A binder for this site on a response regulator receiver protein from Ectothiorhodospiraceae faced a problem of mixed chemistry. The exposed helical surface placed leucine, methionine and valine beside serines, acidic groups and several arginines, so nonpolar carbon had to be covered without stranding the charges around it.

Target sequence: MHIHLDTTDLMTRVRLESRWRSAGATVTSGDGAERPDLVVIDLAARDVDTVATWRERCPDAAILAFGPHVEGAMLKAARQAGADEVVVRGKVADRVSRRIEGSAAP

Starting binder, a 91-residue minibinder: SREEERKRLNLFRQMFINVMVHMYGLSEEEAERDFEDFLEFHGFRRIMKLIERVYEEAGGDEDKFDDGLLKMLMKLVERFMRAKGIKPLNQ

The two are predicted to dock like this:
Amino acid sequence: MHIHLDTTDLMTRVRLESRWRSAGATVTSGDGAERPDLVVIDLAARDVDTVATWRERCPDAAILAFGPHVEGAMLKAARQAGADEVVVRGKVADRVSRRIEGSAAP
Amino acid sequence: SREEERKRLNLFRQMFINVMVHMYGLSEEEAERDFEDFLEFHGFRRIMKLIERVYEEAGGDEDKFDDGLLKMLMKLVERFMRAKGIKPLNQ
């Protein structure tokens, strides 16, 4: 499973990449041009327009956004922009790990 | 259990590799070789006890464990790299 992580925070990148790579995923960030299976967007570092850009760039990918506060207006805006899920920061590692485990067939 | 210990060590190893690559500019291959030296530098049994302590302090909170593990690793890497006379890419 190929995950692309879009964040500007190095500690967030190291922590999430390590967790998901240890679970068996391929994780990219930065200017990757490949077709990821999942795009994970850090809304503390990016805005909702970034979600729309990823949806247009990668129409077949799942898109998950996470942020410090997931309130009704932000949740609605992110979903309208093309996110399939929006979660609070504390839940993103586990939510994505469950997707990896669900896709890891022997 | 030994399986759970292996999984925690594997996460710790991945964190080490990512720190060395992203913060010190090593290749993944170089970081993998350095991990054995890193364990020897601090003492393997001491590292395993520190990992266990972080796990116990997290109390089943996976996010707290990952945060605590990375914080501990960063301190240990800094000491290891300082002994080698190497500074991080961004200061």
């Amino acid at each position: 499973m190929h995950i692309h992580l879009d964040t500007t925070d190095l500690m967030t990148r190291v922590r999430l990449e390590s967790r998901w790579r240890s679970a068996g995923a391929t994780v990219t960030s930065g200017d990757g041009a490949e077709r990821p299976d999942l795009v994970v967007i850090d809304l503390a570092a990016r805005d909702v327009d970034t979600v729309a850009t990823w949806r247009e760039r990668c129409p077949d990918a799942a898109i998950l956004a996470f942020g410090p506060h997931v309130e009704g207006a932000m949740l609605k805006a992110a979903r309208q922009a093309g996110a399939d899920e929006v979660v609070v920061r504390g839940k993103v590692a586990d939510r994505v790990s469950r997707r990896i485990e669900g896709s890891a067939a022997p | 259990s030994r399986e759970e210990e292996r999984k925690r060590l594997n996460l710790f190893r991945q964190m080490f590799i990512n720190v060395m690559v992203h913060m010190y500019g090593l290749s993944e291959e170089e970081a993998e070789r350095d991990f054995e030296d890193f364990l020897e530098f601090h003492g393997f049994r001491r590292i395993m006890k520190l990992i266990e302590r972080v796990y116990e302090e997290a109390g089943g909170d996976e996010d707290k464990f990952d945060d605590g593990l990375l914080k501990m690793l960063m301190k240990l890497v800094e000491r290891f790299m300082r002994a080698k006379g190497i500074k991080p890419l961004n200061q």

All structures and outcomes here were computed, with no assay behind them. The binder began with its first and fourth helices against the target, and each round was built on and compared with the working design, the best one so far.

Round 1 made M15→Q/E62→A/D66→E. In helix 1, M15 had rested on target S18. In helix 4, E62 had sat near the like-charged target D94, while D66 lay against target R15 and paired with target R19. With these changes introduced, predicted binding weakened. Q15 added a backbone hydrogen bond to target S18, A62 had no steady partner, and E66 bridged both arginines, though binder L11 lost touch with target R19. The mostly favorable-looking contacts did not explain the decline.

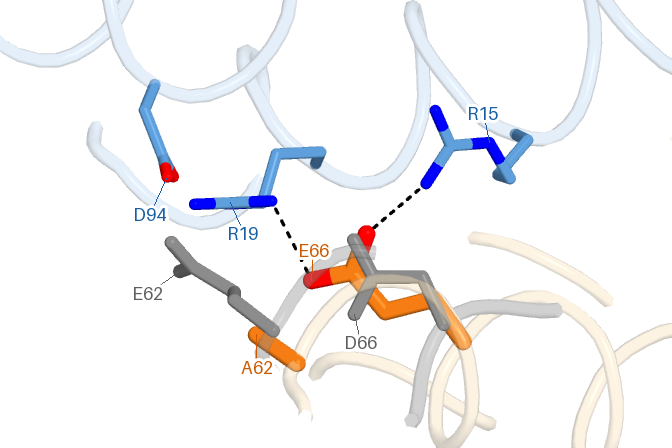
D66→E and E62→A are shown with target R15, R19 and D94, with old side chains in gray, new ones in orange and target residues in blue. Throughout, dashed lines are the polar contacts of just the one model drawn; the discussion ignores those that don't recur across predictions.

Round 2 tried D63→Y/F65→V/D66→E in helix 4. D63 had formed a salt bridge with target R15, F65 had only grazed target R19, and D66 had contacted both. Set against the working design, the variant was predicted to bind far less well. No reliable bound structure emerged, so the loss could not be traced to any one change.

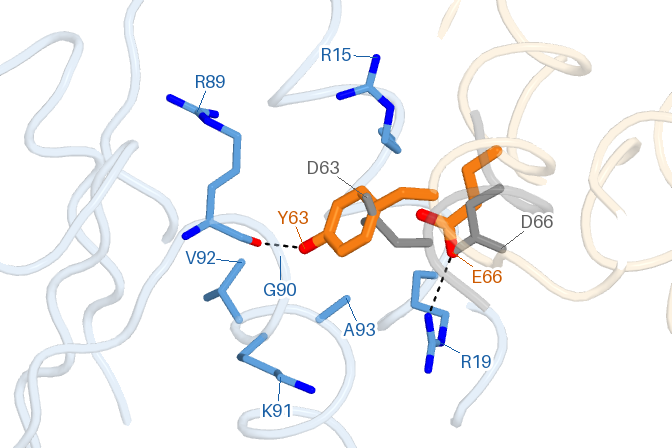
D63→Y and D66→E are shown with target R15, R19 and R89 through A93.

Round 3 made D63→Q alone, removing the charge that paired with target R15. The prediction marked it affinity-neutral. Q63 settled against target G90 instead, suggesting that this salt bridge was dispensable when a polar, uncharged side chain took its place. The working design kept D63.

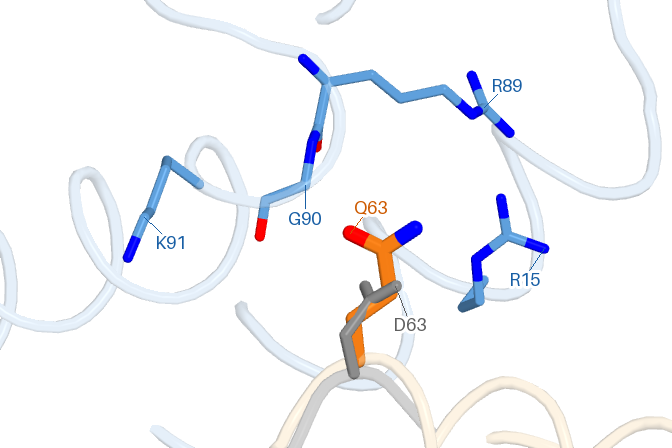
D63→Q is shown with target R15, R89, G90 and K91.

Round 4 combined N18→L/M23→F/L70→P. N18 had hydrogen-bonded to target S18 and R21, M23 had touched target L10, and L70 had covered target M11, V14 and R15. What the set did, in the model, was reduce binding. L18 lay against target V14, E17, S18 and R21 without hydrogen bonds, and F23 reached target L10 and M11. P70 retained only target R15, and binder D63 lost its salt bridge. Lost polar bonds and a proline within helix 4 were both plausible costs.

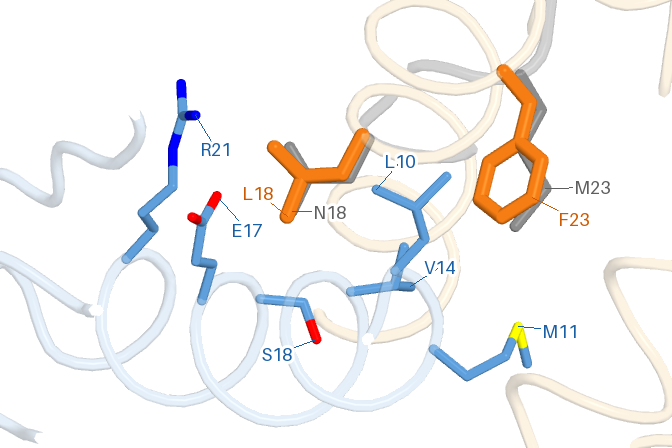
N18→L and M23→F are shown with target L10, M11, V14, E17, S18 and R21.

Round 5 made L11→H/D63→W, replacing a helix 1 leucine that leaned on target S18 and R19 and the aspartate paired with target R15. In short, the predicted result was much worse. The model could not place the binder with confidence. Either ring might have fitted its site poorly, but their effects could not be separated.

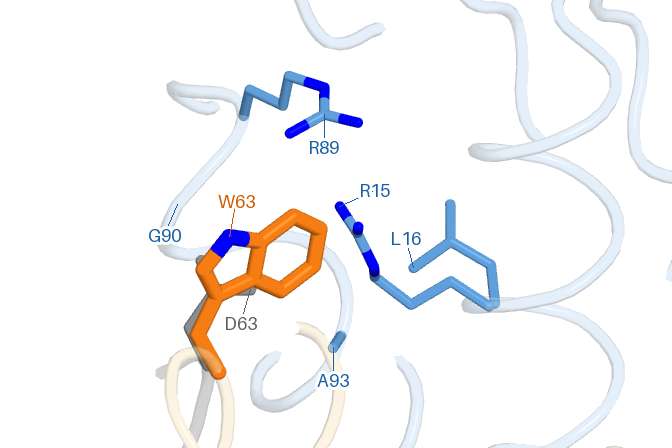
D63→W is shown with target R15, L16, R89, G90 and A93.

Round 6 altered helix 1 with L11→V/N18→R/H22→D. L11 had lain on target S18 and R19, N18 had bonded to target S18 and R21, and H22 to target E17. Once these changes were in, predicted binding fell sharply. There was no dependable complex to inspect, but like charges may have contributed, with arginine placed near target R21 and aspartate near target E17.

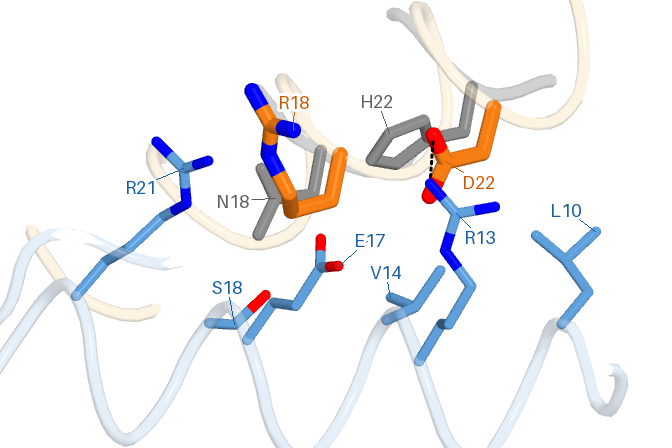
N18→R and H22→D are shown with target L10, R13, V14, E17, S18 and R21.

Round 7 made D63→G/D66→E/L70→I. The aspartates had held target R15 and R19, and the leucine had spanned target M11, V14 and R15. Compared with the working design, its computed binding was far inferior, and the docking was uncertain. Glycine and β-branched isoleucine both favor a helix less than leucine or glutamate do, so a less stable helix 4 was one possible cause.

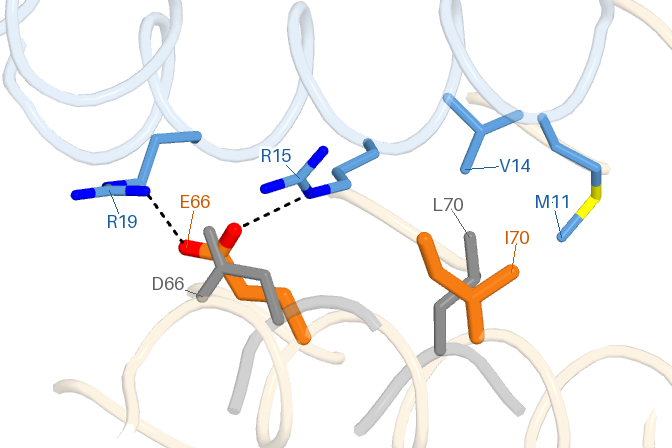
L70→I and D66→E are shown with target M11, V14, R15 and R19.

Round 8 made M23→Y at a helix 1 position that had touched only target L10. The change was predicted to be affinity-enhancing. Y23 contacted both target L10 and V14, and its broad ring probably covered this nonpolar patch better than the flexible methionine had. Y23 entered the working design.

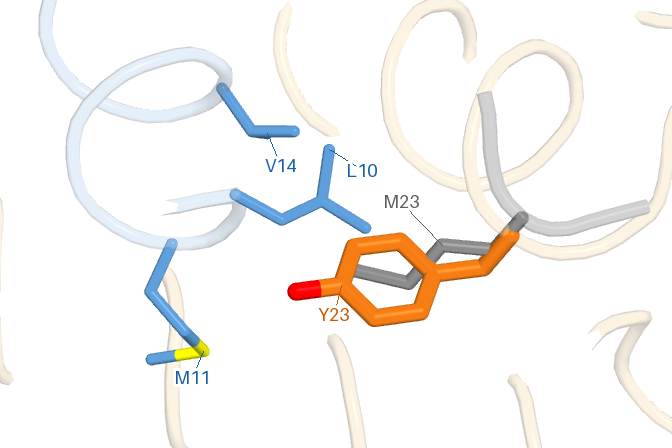
M23→Y is shown with target L10, M11 and V14.

Round 9 tried L11→I/D63→K. L11 had rested on target S18 and R19, while D63 now paired with target R15 and R89 and touched target G90. The computed effect was to cut binding severely. I11 only skimmed target S18, R19 and S22, and K63 lay against target R15 and G90 with no salt bridge. Looser packing and a positive charge among arginines likely outweighed a new salt bridge from binder D66 to target R15.

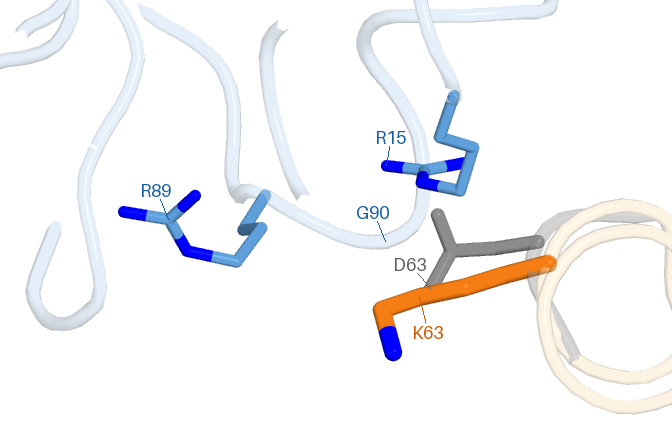
D63→K is shown with target R15, R89 and G90.

Round 10 made N18→F/H22→L/N90→T. N18 had bonded to target S18 and R21, H22 had bonded to target E17 while touching target L10 and V14, and N90, in a loop, had no steady partner. Summed up, the prediction was far worse. F18 lay across target V14, E17, S18 and R21, L22 touched only target R13, T90 stayed unengaged, and binder Y23 lost target V14. Nonpolar packing apparently made a poor substitute for the hydrogen bonds.

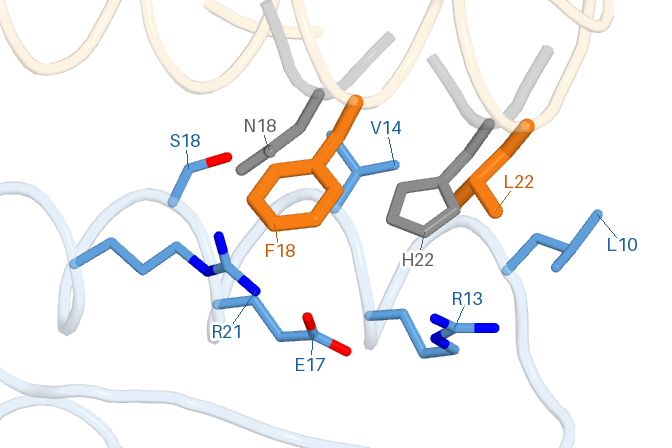
N18→F and H22→L are shown with target L10, R13, V14, E17, S18 and R21.

Round 11 made H22→E alone, replacing the histidine that contacted target L10, V14 and E17. With glutamate introduced, predicted binding stayed about the same. E22 kept both nonpolar contacts and exchanged the hydrogen bond to target E17 for a salt bridge with target R13. The trade seemed even, and H22 was retained.

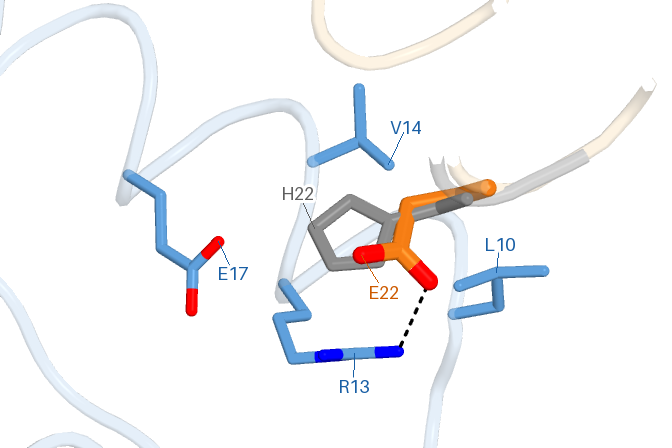
H22→E is shown with target L10, R13, V14 and E17.

Round 12 tried N10→T in helix 1, where the asparagine had just brushed target S22. Beside the working design, the variant was essentially indistinguishable in modelled binding. T10 made fuller contact with that serine, but this peripheral packing appeared to be worth little, and N10 stayed.

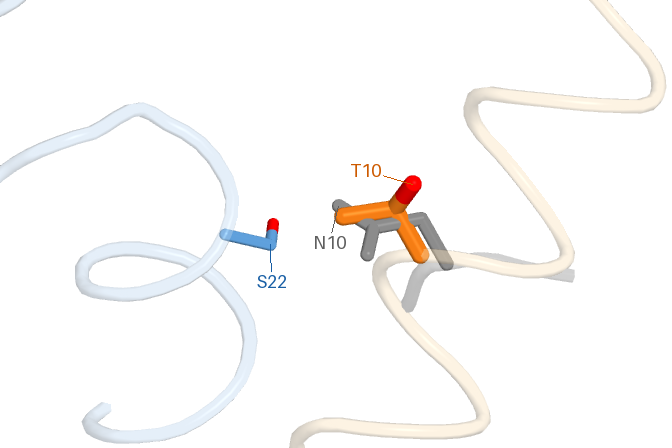
N10→T is shown with target S22.

Round 13 combined Q14→E/Y23→L/L70→Y. Q14 had lain against target S18 and S22, Y23 against target L10 and V14, and L70 against target M11, V14 and R15. The set was predicted to be strongly affinity-reducing. No trustworthy arrangement was found. Reshaping both side chains over the nonpolar patch may have spoiled the fit, though the new charge could also have mattered.

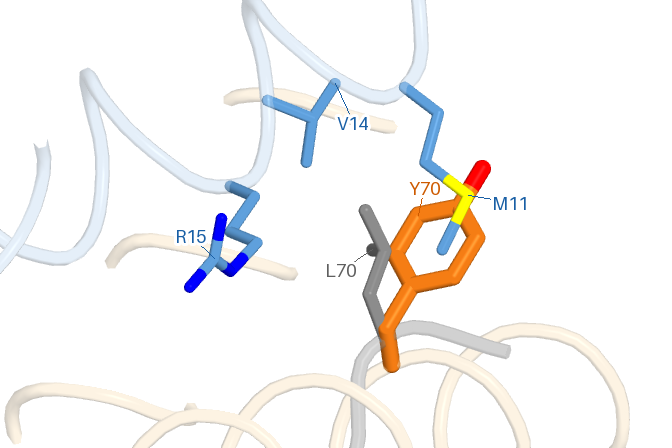
L70→Y is shown with target M11, V14 and R15.

Round 14 made E62→S. The glutamate by now touched and paired with target R19, but still sat near target D94. What serine did was boost predicted binding. S62 hydrogen-bonded to target D94, and turning a repulsion into a bond plausibly outweighed the lost salt bridge and the lapse of binder Y23's contact with target V14. The alanine of round 1 could not have made that bond, although it was never tested alone. S62 was carried forward.

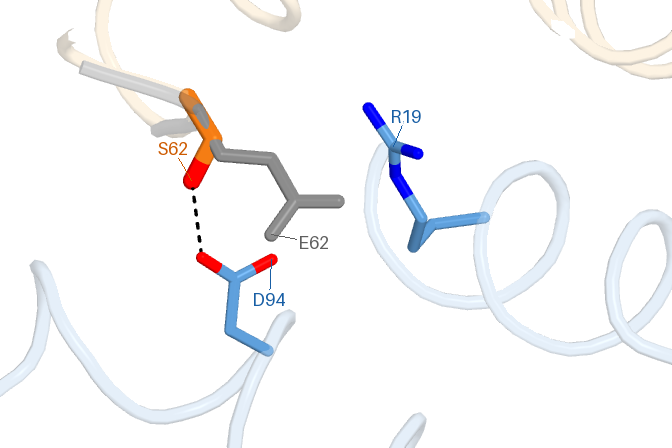
E62→S is shown with target R19 and D94.

Round 15 tried H22→Y, where histidine touched target L10 and V14 and bonded to target E17. In a word, the predicted effect was neutral. Y22 preserved those interactions and added packing against target R13 and E17. The wider footprint brought no evident gain, perhaps because histidine already supplied what mattered, and the change was set aside.

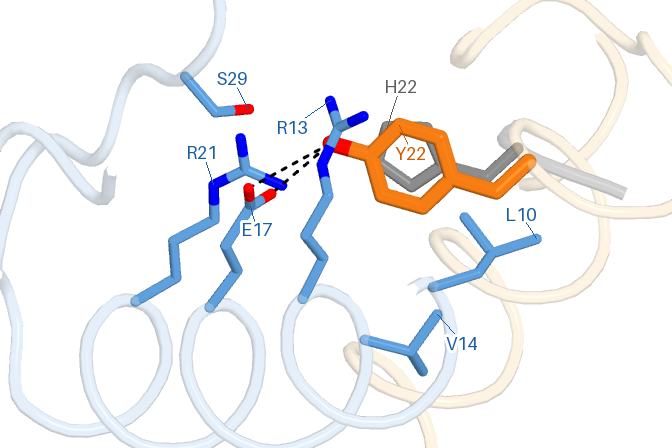
H22→Y is shown with target L10, R13, V14, E17, R21 and S29.

Round 16 made D63→N, where the aspartate paired with target R15 and touched target G90. When the amide went in, computed binding held about level. N63 formed backbone-mediated hydrogen bonds with target R15 and G90, which seemed to compensate for the missing charge. D63 remained in the working design.

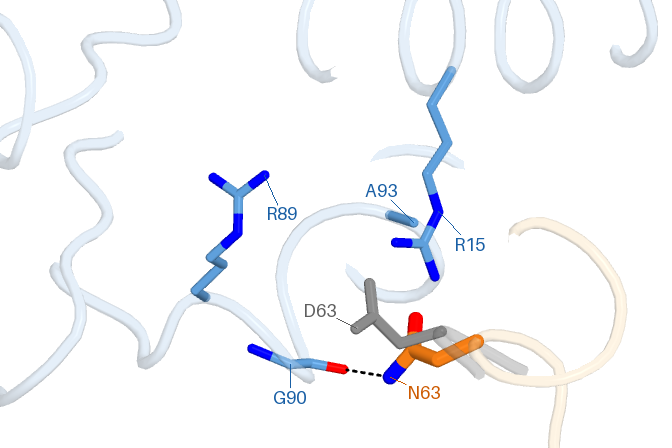
D63→N is shown with target R15, R89, G90 and A93.

Round 17 paired V21→R/H22→Y in helix 1. V21 had no steady target contact, and H22 had contacted target L10, V14 and E17. Set against the working design, the variant was predicted to bind better. Binder R21 formed a salt bridge with target E17, despite lying near the like-charged target R21. Y22 bonded to the same glutamate and lay against target R13 and V14, while binder N18 gave up its bond to target R21. Since H22→Y alone had been neutral, the gain probably came from the arginine, by itself or together with the tyrosine. Both were kept.

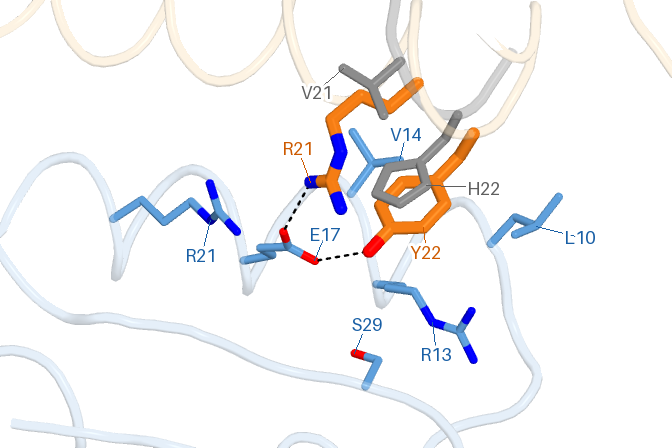
H22→Y and V21→R are shown with target L10, R13, V14, E17, R21 and S29.

Round 18 made D34→L/D63→N/L73→N. Neither D34 in helix 2 nor L73 in helix 4 had a steady target contact, and D63 had paired with target R15. The prediction classed the set as affinity-enhancing. N63 bonded to the backbone of target G90, binder M74 regained contact with target M11, and binder N18 lost contact with target V14. L34 and N73 remained unengaged, and D63→N had earlier been neutral, so the contacts left the gain largely unexplained. All three were carried forward.

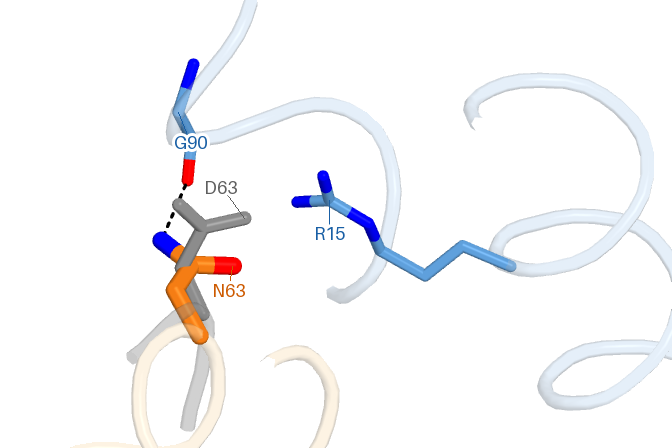
D63→N is shown with target R15 and G90.

Round 19 tried L11→S/Q14→N/N63→H. L11 had covered target S18, R19 and S22. Q14 had lain along target S18, R21 and S22, with a backbone hydrogen bond to the first, and N63 had bonded to target G90. The changes greatly reduced predicted binding. S11 scarcely reached target S22, N14 kept just a hydrogen bond to that serine, and H63 only grazed target R15 and G90. Binder N10 also lost its bond to the backbone of target S22. The shorter side chains probably left this end of helix 1 poorly seated.

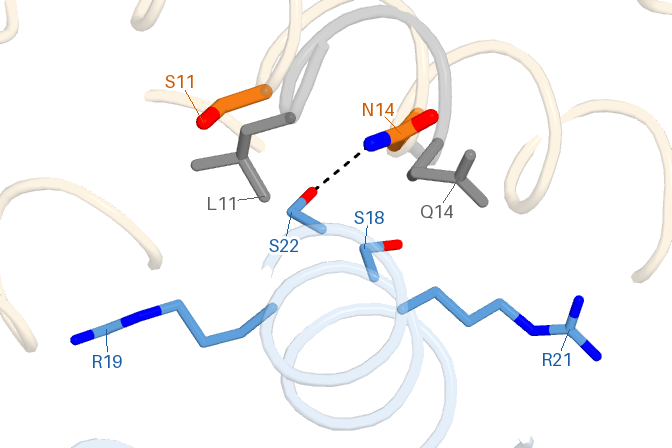
Q14→N and L11→S are shown with target S18, R19, R21 and S22.

The best design overall was the one from round 18, carrying V21→R/H22→Y/M23→Y/D34→L/E62→S/D63→N/L73→N. It was predicted to bind far better than the start, with a confidently modelled interface.

Final binder: SREEERKRLNLFRQMFINVMRYYYGLSEEEAERLFEDFLEFHGFRRIMKLIERVYEEAGGDSNKFDDGLLKMNMKLVERFMRAKGIKPLNQ

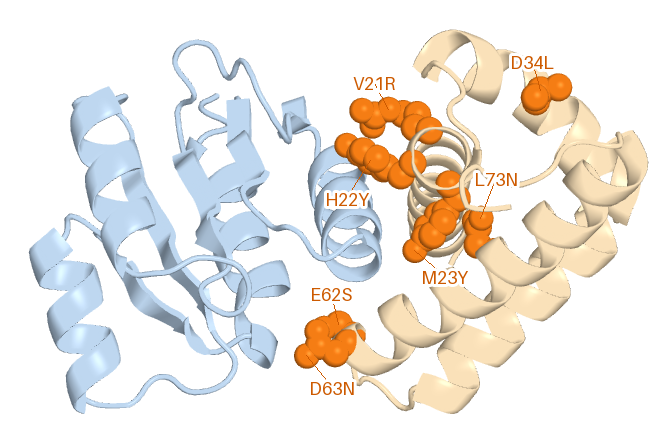
The whole final complex is shown with the target in pale blue, the binder in pale orange and the side chains that differ from the start as orange spheres.

Taken together, the predictions favored nonpolar cover over target L10, M11 and V14, supplied by binder Y22, Y23, L70 and M74. Along the same target helix they favored leucine at binder position 11 and glutamine at 14, reaching target S18 through S22, and a small hydrogen-bonding amide at 18. Target E17 was best served by binder R21 together with Y22, although position 22 also tolerated histidine or glutamate. Acidic side chains met the target's arginines, with binder D66 at R19, D67 at R15 and E28 at R21. Binder position 62 did best with a small neutral donor to target D94, and 63 accepted aspartate, asparagine or glutamine.

The predictions argued against an acid beside target D94 and, less directly, against rings, lysine or glycine at binder position 63. Every variant that replaced binder L11, Q14, N18, D66 or L70 also lost ground. Those replacements always came with other changes, so they were grounds for caution at each position without establishing that any one residue was indispensable.